# Side-chain substitutions in a minibinder against HyCI

The target was the hydrogenase 3 maturation endopeptidase HyCI.

Target sequence: MLELLKNRLKGKVLILGVGNPLRGDDGAGPYLIEQLNGKIDAALLDCGEVPENFLGKIVQLRPDTILIIETVHLGASPGAAAIIDVDAFDRTSYSTHHASLRLFMNYLKIEIGAEVFVLGIQPKKTEFGMKISNEVKKTLSILKDILIKYEGMVLTLGL

Starting minibinder: EDEDEEEEEEEEEEEEEEELKEFILKLIFYMLRSYRQAMESANPEERKEAIKKFLKFLELVYDFVEDLDDDLKDLVEDIYEDVYEELEEEEEEE

A model of the two together, with the target as the first chain:
Amino acid sequence: MLELLKNRLKGKVLILGVGNPLRGDDGAGPYLIEQLNGKIDAALLDCGEVPENFLGKIVQLRPDTILIIETVHLGASPGAAAIIDVDAFDRTSYSTHHASLRLFMNYLKIEIGAEVFVLGIQPKKTEFGMKISNEVKKTLSILKDILIKYEGMVLTLGL
Amino acid sequence: EDEDEEEEEEEEEEEEEEELKEFILKLIFYMLRSYRQAMESANPEERKEAIKKFLKFLELVYDFVEDLDDDLKDLVEDIYEDVYEELEEEEEEE
Repeated sequence: MLELLKNRLKGKVLILGVGNPLRGDDGAGPYLIEQLNGKIDAALLDCGEVPENFLGKIVQLRPDTILIIETVHLGASPGAAAIIDVDAFDRTSYSTHHASLRLFMNYLKIEIGAEVFVLGIQPKKTEFGMKISNEVKKTLSILKDILIKYEGMVLTLGL
Repeated sequence: EDEDEEEEEEEEEEEEEEELKEFILKLIFYMLRSYRQAMESANPEERKEAIKKFLKFLELVYDFVEDLDDDLKDLVEDIYEDVYEELEEEEEEE
């Protein structure tokens, strides 16, 4: 995991948090973006459930790498994580609700030539009103530390 | 009750399909505007690149609309034909 992620984060990096913070573990992406804010040089976007609303921003930014943080049912224990390319994403998720994300990823690859991939986290509970589970929080804490280490902010004066 | 659960699943699938259709249409308009702006270039190679990129995008979208919505399928086919004709015109200038 660590080495795979390190080798994929090249050039100008944009990290997208996708999900609904009101639905337990489905808030994992937005939560991680909040935890990274002000601590990392990579660009950060909290997309909520509608990453397509940020397409204009993303294209203007012209990142070299786009990392999407989202919960994905991996058939694994809660908190398990995997790096998923768009082609492998089709094999691991077979529902219409992921079609929009596949289209989003492929569109950005075509439009700006970016490397686009998902860090999928296996959720435990996603019911409305629930908090993020301990298993997913542990994974997010590890990811936060990894991302700060490899994309950490160079301290500049004052601001 | 089983009827309520089955009905909810059908409503969720229909909502997801409508959201996908709306997203596809949004992307088509965004790419069309980007294409039109690029075609204003005086550089033939830049115009050819814009045409090829738009055709590649339309091929991508066709895979999603082919079994999803006949109106979107027809729209994509119509745009593809128009853009393909533009490629032929640009290649004749060579």

All structures and binding outcomes described here came from computational prediction rather than measurement.

## 1. Glu17→Asp/Lys53→Glu

In the starting design, which served as the first baseline, Glu17 on binder helix 1 grazed the target's Thr96, and Lys53 on helix 2 hydrogen-bonded to the backbone of the target's Glu111. With both substituted, predicted binding was far weaker, and the binder could not be placed reliably. Glutamate cannot donate a hydrogen bond as lysine does, and it may also have been repelled by Glu111.

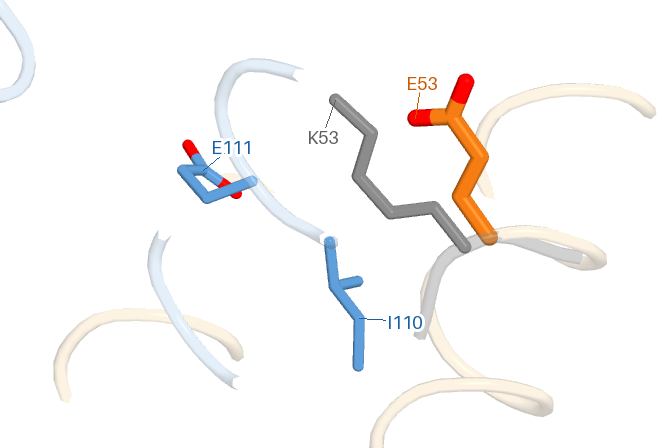
Lys53→Glu laid onto the baseline pose near Ile110 and Glu111, with the old side chain in gray, the new one in orange and target residues in blue. The close-ups each come from a single predicted structure, whose polar contacts are dashed; the text follows the consensus of the predictions, so the two can differ.

## 2. Glu16→Val/Lys53→Gln

The binder's Glu16 lay against the target's His97 and hydrogen-bonded to its backbone, while Lys53 held the backbone of Glu111. The modelled interaction became much weaker, leaving no dependable pose. Valine has no side-chain hydrogen-bonding group, and glutamine is shorter than lysine and uncharged, so the design may have loosened polar anchors at both ends of the site.

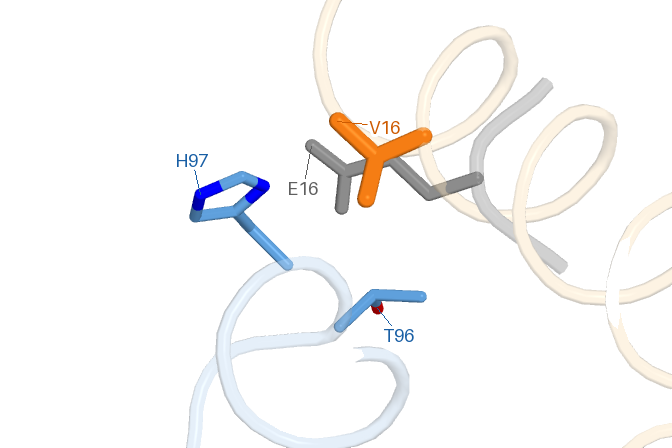
Glu16→Val beside the target's Thr96 and His97.

## 3. Phe23→Tyr/Lys53→Glu

Phe23, on helix 1, had the broadest contacts of any binder residue, touching the target's Glu52, Leu55, Ser100, Leu103 and Phe104. Substituting it together with Lys53, the partner of Glu111, greatly weakened predicted binding and left the arrangement uncertain. A hydroxyl could be costly in this largely nonpolar pocket, although Lys53→Glu had already appeared in a much weaker design and might have been sufficient.

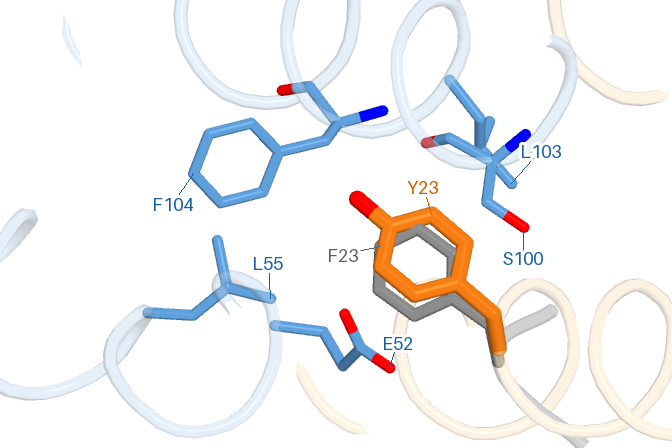
Phe23→Tyr laid onto the baseline pose among the target's Glu52, Leu55, Ser100, Leu103 and Phe104.

## 4. Phe23→Pro/Ser34→Asn

Both substitutions lay on helix 1, where Phe23 filled its pocket and Ser34 only brushed the target's Glu111. Predicted binding fell sharply, and no trustworthy complex emerged. Proline was the likelier cause, since it removes the aromatic ring and tends to disrupt a helix, but its effect was not separated from that of the asparagine.

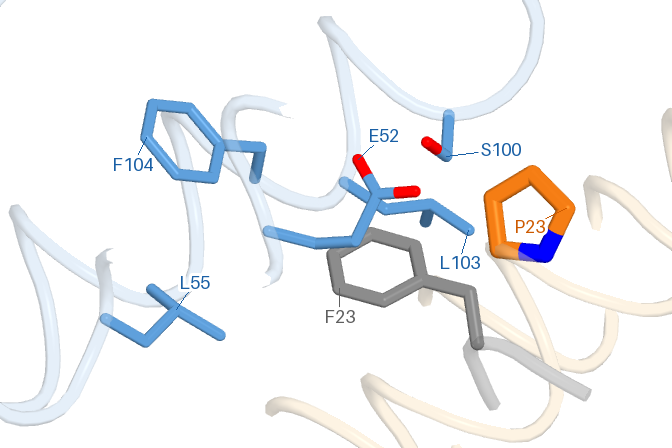
Phe23→Pro near the target's Glu52, Leu55, Ser100, Leu103 and Phe104.

## 5. Leu20→Phe/Phe23→Ile/Lys53→Glu

The binder's Leu20 rested on the target's Ala99 and Ser100, one helical turn from the pocket occupied by Phe23, and Lys53 bonded to Glu111. The triple substitution gave a far weaker modelled interaction with no settled pose. Isoleucine may have underfilled the pocket while the charge reversal removed a hydrogen bond, which made the contribution of Phe20 impossible to read.

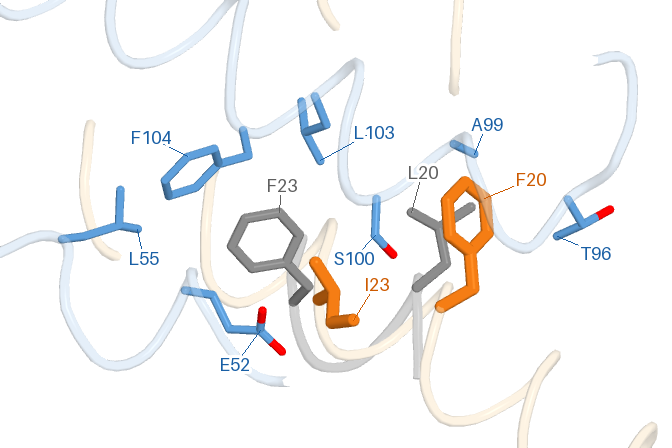
Leu20→Phe/Phe23→Ile laid onto the baseline pose near the target's Leu55, Thr96, Ala99, Ser100, Leu103 and Phe104.

## 6. Glu17→Leu/Lys53→Leu

Leucines replaced two charged binder residues: Glu17, in marginal contact with the target's Thr96, and Lys53, bonded to the backbone of Glu111. Predicted binding was much weaker, and the binder's position was unresolved. Leucine brings no negative charge, so repulsion could not explain every loss involving position 53. Removal of lysine's long, positively charged hydrogen-bond donor was a more consistent explanation.

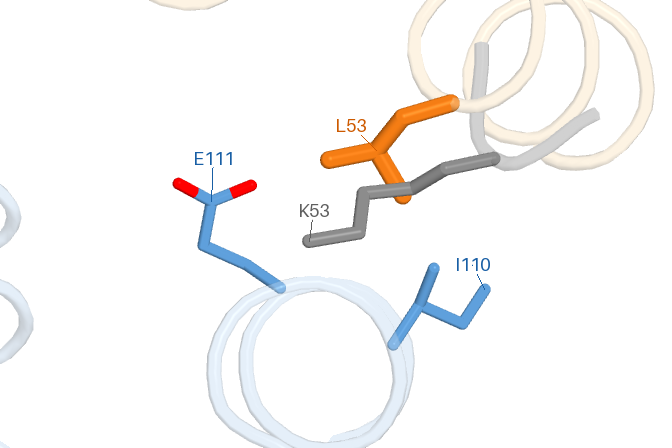
Lys53→Leu beside the target's Ile110 and Glu111.

## 7. Leu20→Ile/Leu27→Ile

On helix 1, Leu20 contacted the target's Ala99 and Ser100, and Leu27 contacted Leu103 and Tyr107. Exchanging both for their isomer weakened the modelled interaction and gave no reliable placement. Isoleucine branches closer to the backbone and is less favorable in helices, suggesting that shape mattered as well as hydrophobicity at one or both positions.

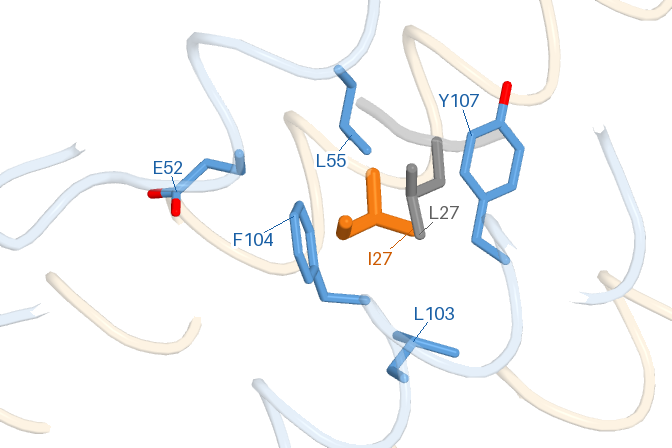
Leu27→Ile near the target's Glu52, Leu55, Leu103, Phe104 and Tyr107.

## 8. Leu20→Phe/Phe57→Ile/Leu60→His

Leu20 sat against the target's Ala99 and Ser100. On binder helix 2, Phe57 touched Tyr107, and Leu60 touched Leu103, Asn106 and Ile110. Predicted binding was stronger with the three substitutions, and this design became the baseline.

Phe20 kept both of leucine's contacts and extended to the target's Thr96 and Leu103. Ile57 reached Ile110 as well as Tyr107, whereas His60 retained only Asn106, a polar partner plausibly suited to it. Elsewhere, the binder's Tyr30 gained contact with Leu55, and Ser34 formed a hydrogen bond to Glu111. Phe20 and Ile57 appeared to take over the nonpolar surface that Leu60 had vacated, although no single substitution could be credited.

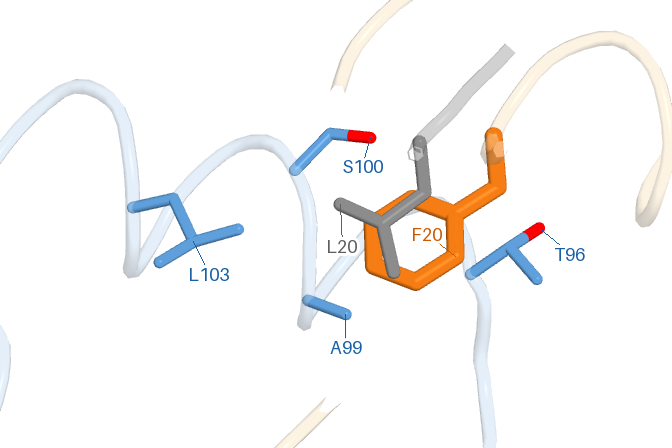
Leu20→Phe against the target's Thr96, Ala99, Ser100 and Leu103.

## 9. Lys26→Ile/Tyr62→Trp

In the new baseline, Lys26 on helix 1 lay against the target's Glu52 and formed a salt bridge with it, while Tyr62 on helix 2 had no persistent target contact. The modelled interaction grew stronger, and both substitutions were carried forward.

Ile26 still touched Glu52, Trp62 stayed out of the interface, and the binder's Ser34 gained a hydrogen bond to the target's Tyr107. The salt bridge was thus dispensable in this design, perhaps because exposed ion pairs often gain little over solvation by water. Whether the improvement came from packing at position 26 or from an effect of Trp62 on the fold was unresolved.

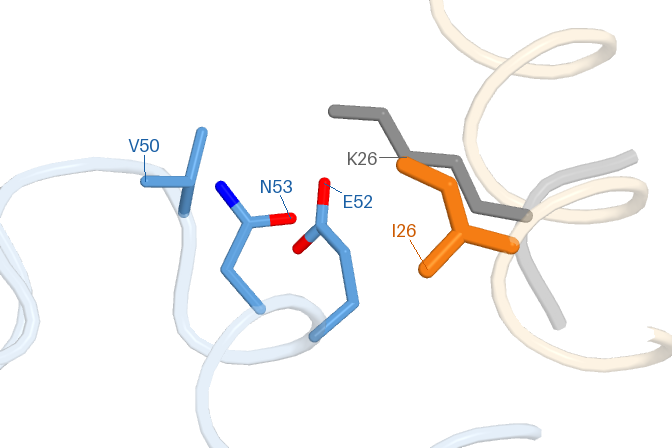
Lys26→Ile beside the target's Val50, Glu52 and Asn53.

## 10. Glu19→Arg/Met31→Gln

On helix 1, Glu19 made no lasting contact with the target, while Met31 leaned on the target's Tyr107. This pair produced far weaker predicted binding and no credible pose, so the baseline was kept. A polar amide may have fitted the aromatic ring less well than methionine did, though an indirect effect of the charge reversal could not be excluded.

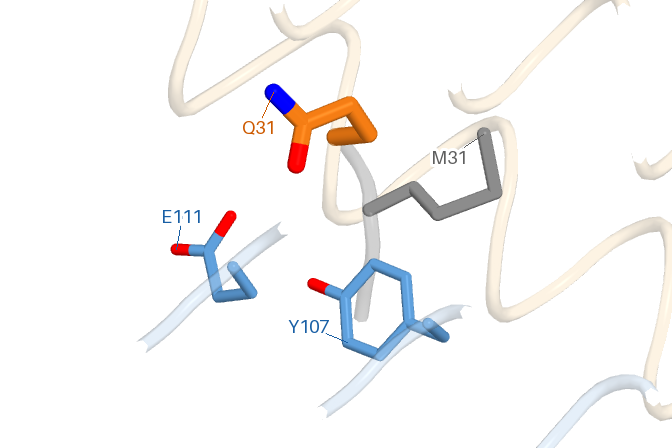
Met31→Gln near the target's Tyr107 and Glu111.

## 11. Phe23→Leu/Tyr30→Phe/Lys53→His

In the baseline, Phe23 contacted the target's Glu52, Ser100, Leu103 and Phe104. The binder's Tyr30 covered Leu55 and Gly56 and hydrogen-bonded to the backbone of the target's Asn53, while the binder's Lys53 lay along Ile110 and bonded to Glu111. The modelled interaction weakened greatly, and the pose became indeterminate. Each seemingly conservative substitution removed something potentially useful: the ring at 23, the hydroxyl at 30, and the reach and dependable charge at 53.

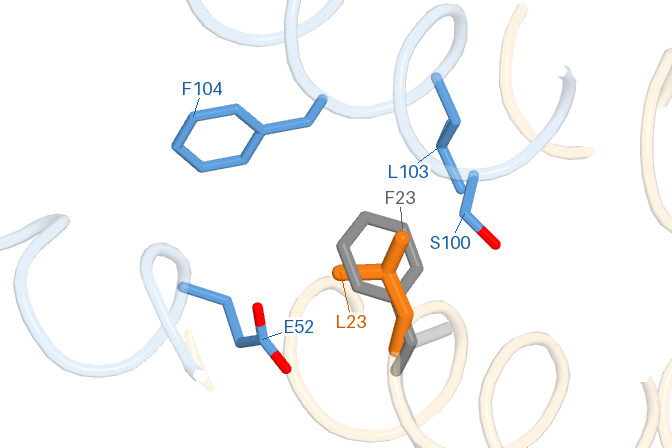
Phe23→Leu among the target's Glu52, Ser100, Leu103 and Phe104.

## 12. Phe54→Ile/Ile79→Leu

Neither Phe54 on helix 2 nor Ile79 on helix 3 contacted the target consistently. Predicted binding was essentially unchanged, and the baseline stood. The new side chains also remained outside the interface. The binder's Lys53 gained packing against the target's Glu111, while Ser34 lost its hydrogen bond to Tyr107, small changes with no evident net effect.

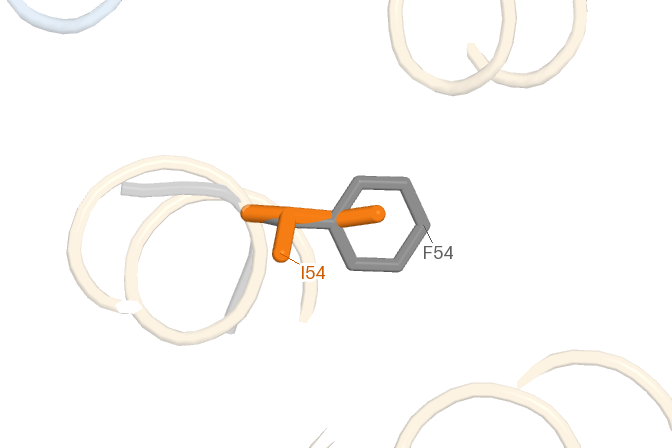
Phe54→Ile, with no target residue close enough to be drawn.

## 13. Tyr30→Ser/Ile57→Leu/Phe64→Tyr

The binder's Tyr30 touched the target's Leu55 and Gly56 and bonded to the backbone of Asn53. On helix 2, Ile57 contacted Tyr107 and Ile110, and Phe64 contacted Ala99 and Leu103. Together the substitutions made the modelled interaction weaker, and they were discarded.

Ser30 kept Leu55 and formed a backbone hydrogen bond to the target's Tyr107, but lost Gly56 and Asn53. Leu57 and Tyr64 preserved their predecessors' partners, and Tyr64 added a hydrogen bond to Arg102, while the binder's His60 lost Asn106. The new hydrogen bonds apparently did not compensate for the losses, of which the large ring at position 30 was the most conspicuous.

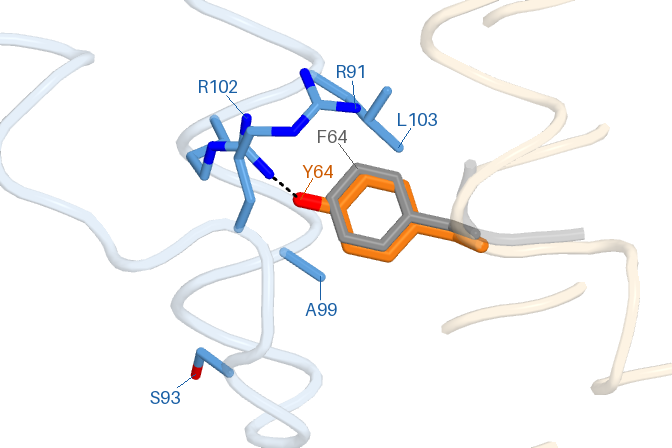
Phe64→Tyr near the target's Arg91, Ser93, Ala99, Arg102 and Leu103.

## 14. Phe54→Ile/Val76→Ala

Phe54 on helix 2 and Val76 on helix 3 both lacked stable contact with the target. Predicted binding became stronger, and this design replaced the baseline.

Neither new residue joined the interface. As in design 12, the binder's Lys53 gained packing against the target's Glu111 and Ser34 lost its bond to Tyr107, so the contacts did not explain the gain. Because both designs contained Ile54, the difference pointed to helix 3, where alanine's high helical propensity or smaller size may have helped the fold.

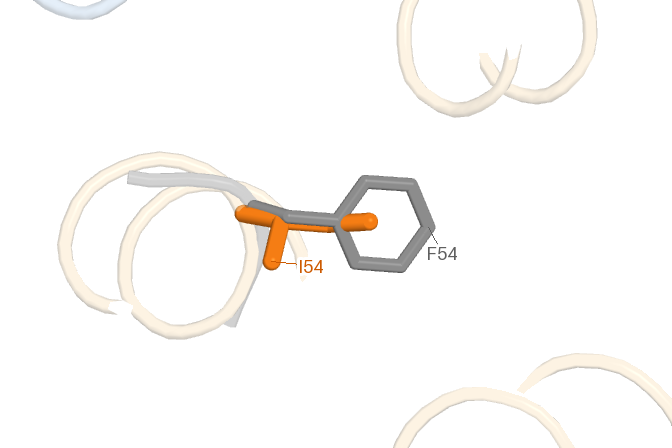
Phe54→Ile, which lies too far from the target for any of its residues to be drawn.

## 15. Phe23→Arg/Leu27→Phe

The binder's Phe23 occupied the pocket formed by the target's Glu52, Ser100, Leu103 and Phe104, and Leu27 lay beside it on Leu103 and Tyr107. The modelled interaction was much weaker, leaving the baseline in place.

Arg23 formed a salt bridge with Glu52 but gave up the other three partners. Phe27 kept Tyr107 and reached Leu55 and Gly56 while losing Leu103, and the binder's Phe20 lost Thr96 and Leu103. Three binder side chains had therefore withdrawn from Leu103, suggesting that an ion pair was a poor exchange for burying the nonpolar center of the site.

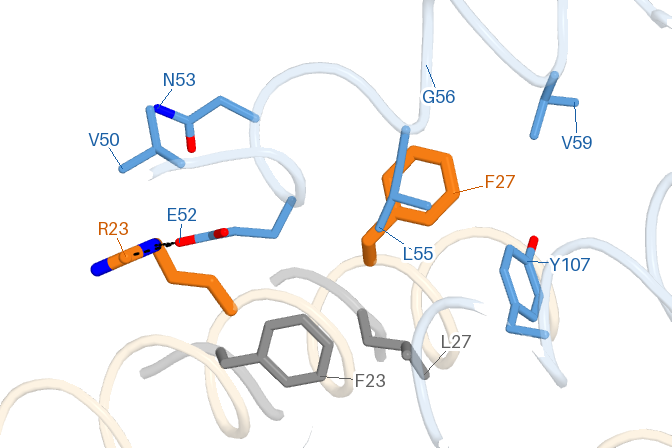
Phe23→Arg/Leu27→Phe near the target's Glu52, Asn53, Leu55, Gly56 and Tyr107.

## 16. Phe23→Met/Ile26→Tyr

Both original residues touched the target's Glu52, and Phe23 also reached Ser100, Leu103 and Phe104. Predicted binding dropped steeply, with no well-defined complex. Flexible methionine may have been unable to reproduce the fit of a flat, rigid ring, and a bulky tyrosine could have crowded Glu52.

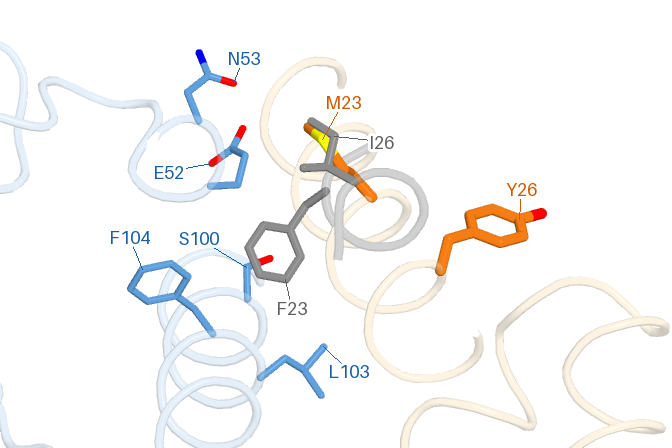
Phe23→Met/Ile26→Tyr near the target's Glu52, Asn53, Ser100, Leu103 and Phe104.

## 17. Phe20→Thr/Phe23→Tyr

The two binder phenylalanines shared the target's Ser100 and Leu103, with Phe20 extending to Thr96 and Ala99, and Phe23 to Glu52 and Phe104. Their replacement left a far weaker modelled interaction and no reliable pose. Threonine probably covered too little surface, as the other β-branched residue, isoleucine, may have done in design 7. Tyrosine at 23 again accompanied a large loss, this time with Lys53 intact.

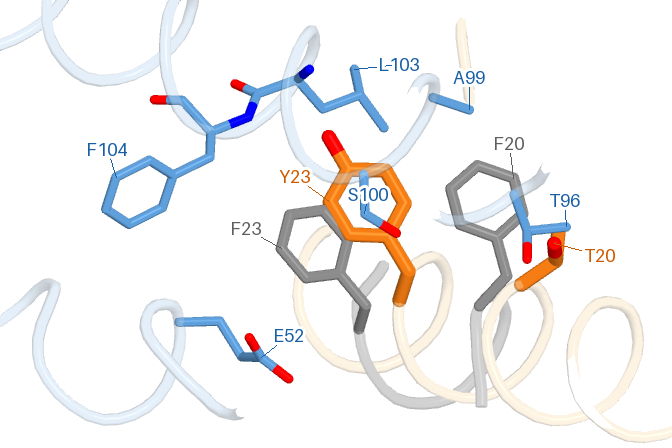
Phe20→Thr/Phe23→Tyr laid onto the baseline pose near the target's Glu52, Thr96, Ala99, Ser100, Leu103 and Phe104.

## What the predictions favored

Design 14 was the best overall, with a confidently modelled interface and far stronger predicted binding than the starting design. It carried Leu20→Phe/Lys26→Ile/Phe54→Ile/Phe57→Ile/Leu60→His/Tyr62→Trp/Val76→Ala.

Final minibinder: EDEDEEEEEEEEEEEEEEEFKEFILILIFYMLRSYRQAMESANPEERKEAIKKILKILEHVWDFVEDLDDDLKDLAEDIYEDVYEELEEEEEEE

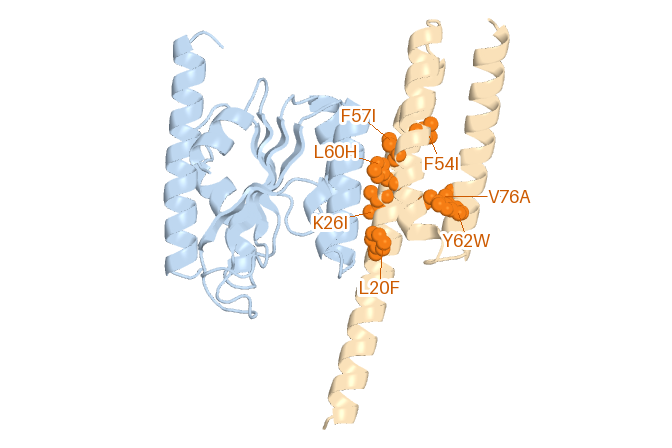
The final complex, with the target in pale blue, the binder in pale orange and the side chains that differ from the start as orange spheres.

The predictions favored two binder helices covering a largely nonpolar, helical surface around the target's Leu103 and Tyr107. On helix 1, this meant phenylalanine at 20 over Thr96, Ala99, Ser100 and Leu103, phenylalanine at 23 in the pocket beside Phe104, leucine at 27 between Leu103 and Tyr107, and tyrosine at 30 over Leu55 and Gly56. Isoleucine at 26 sufficed against Glu52.

On helix 2, the favored design placed an aliphatic residue at 57 against the target's Tyr107 and Ile110, histidine at 60 against Asn106, and phenylalanine at 64 against Ala99, Arg102 and Leu103. Lysines at 53 and 56 lay along Ile110, with Lys53 also bonding to the backbone of Glu111.

The clearest changes to avoid were replacements of the binder's Phe23 or Lys53, since every design containing one had much weaker predicted binding, although neither position was ever changed alone. β-Branched residues at 20, replacements of Leu27 or Tyr30, and glutamine at 31 likewise appeared only in designs predicted to be weaker. Overall, the predictions favored well-fitted nonpolar packing and a retained Lys53 over new salt bridges or hydrogen bonds gained at the expense of that packing.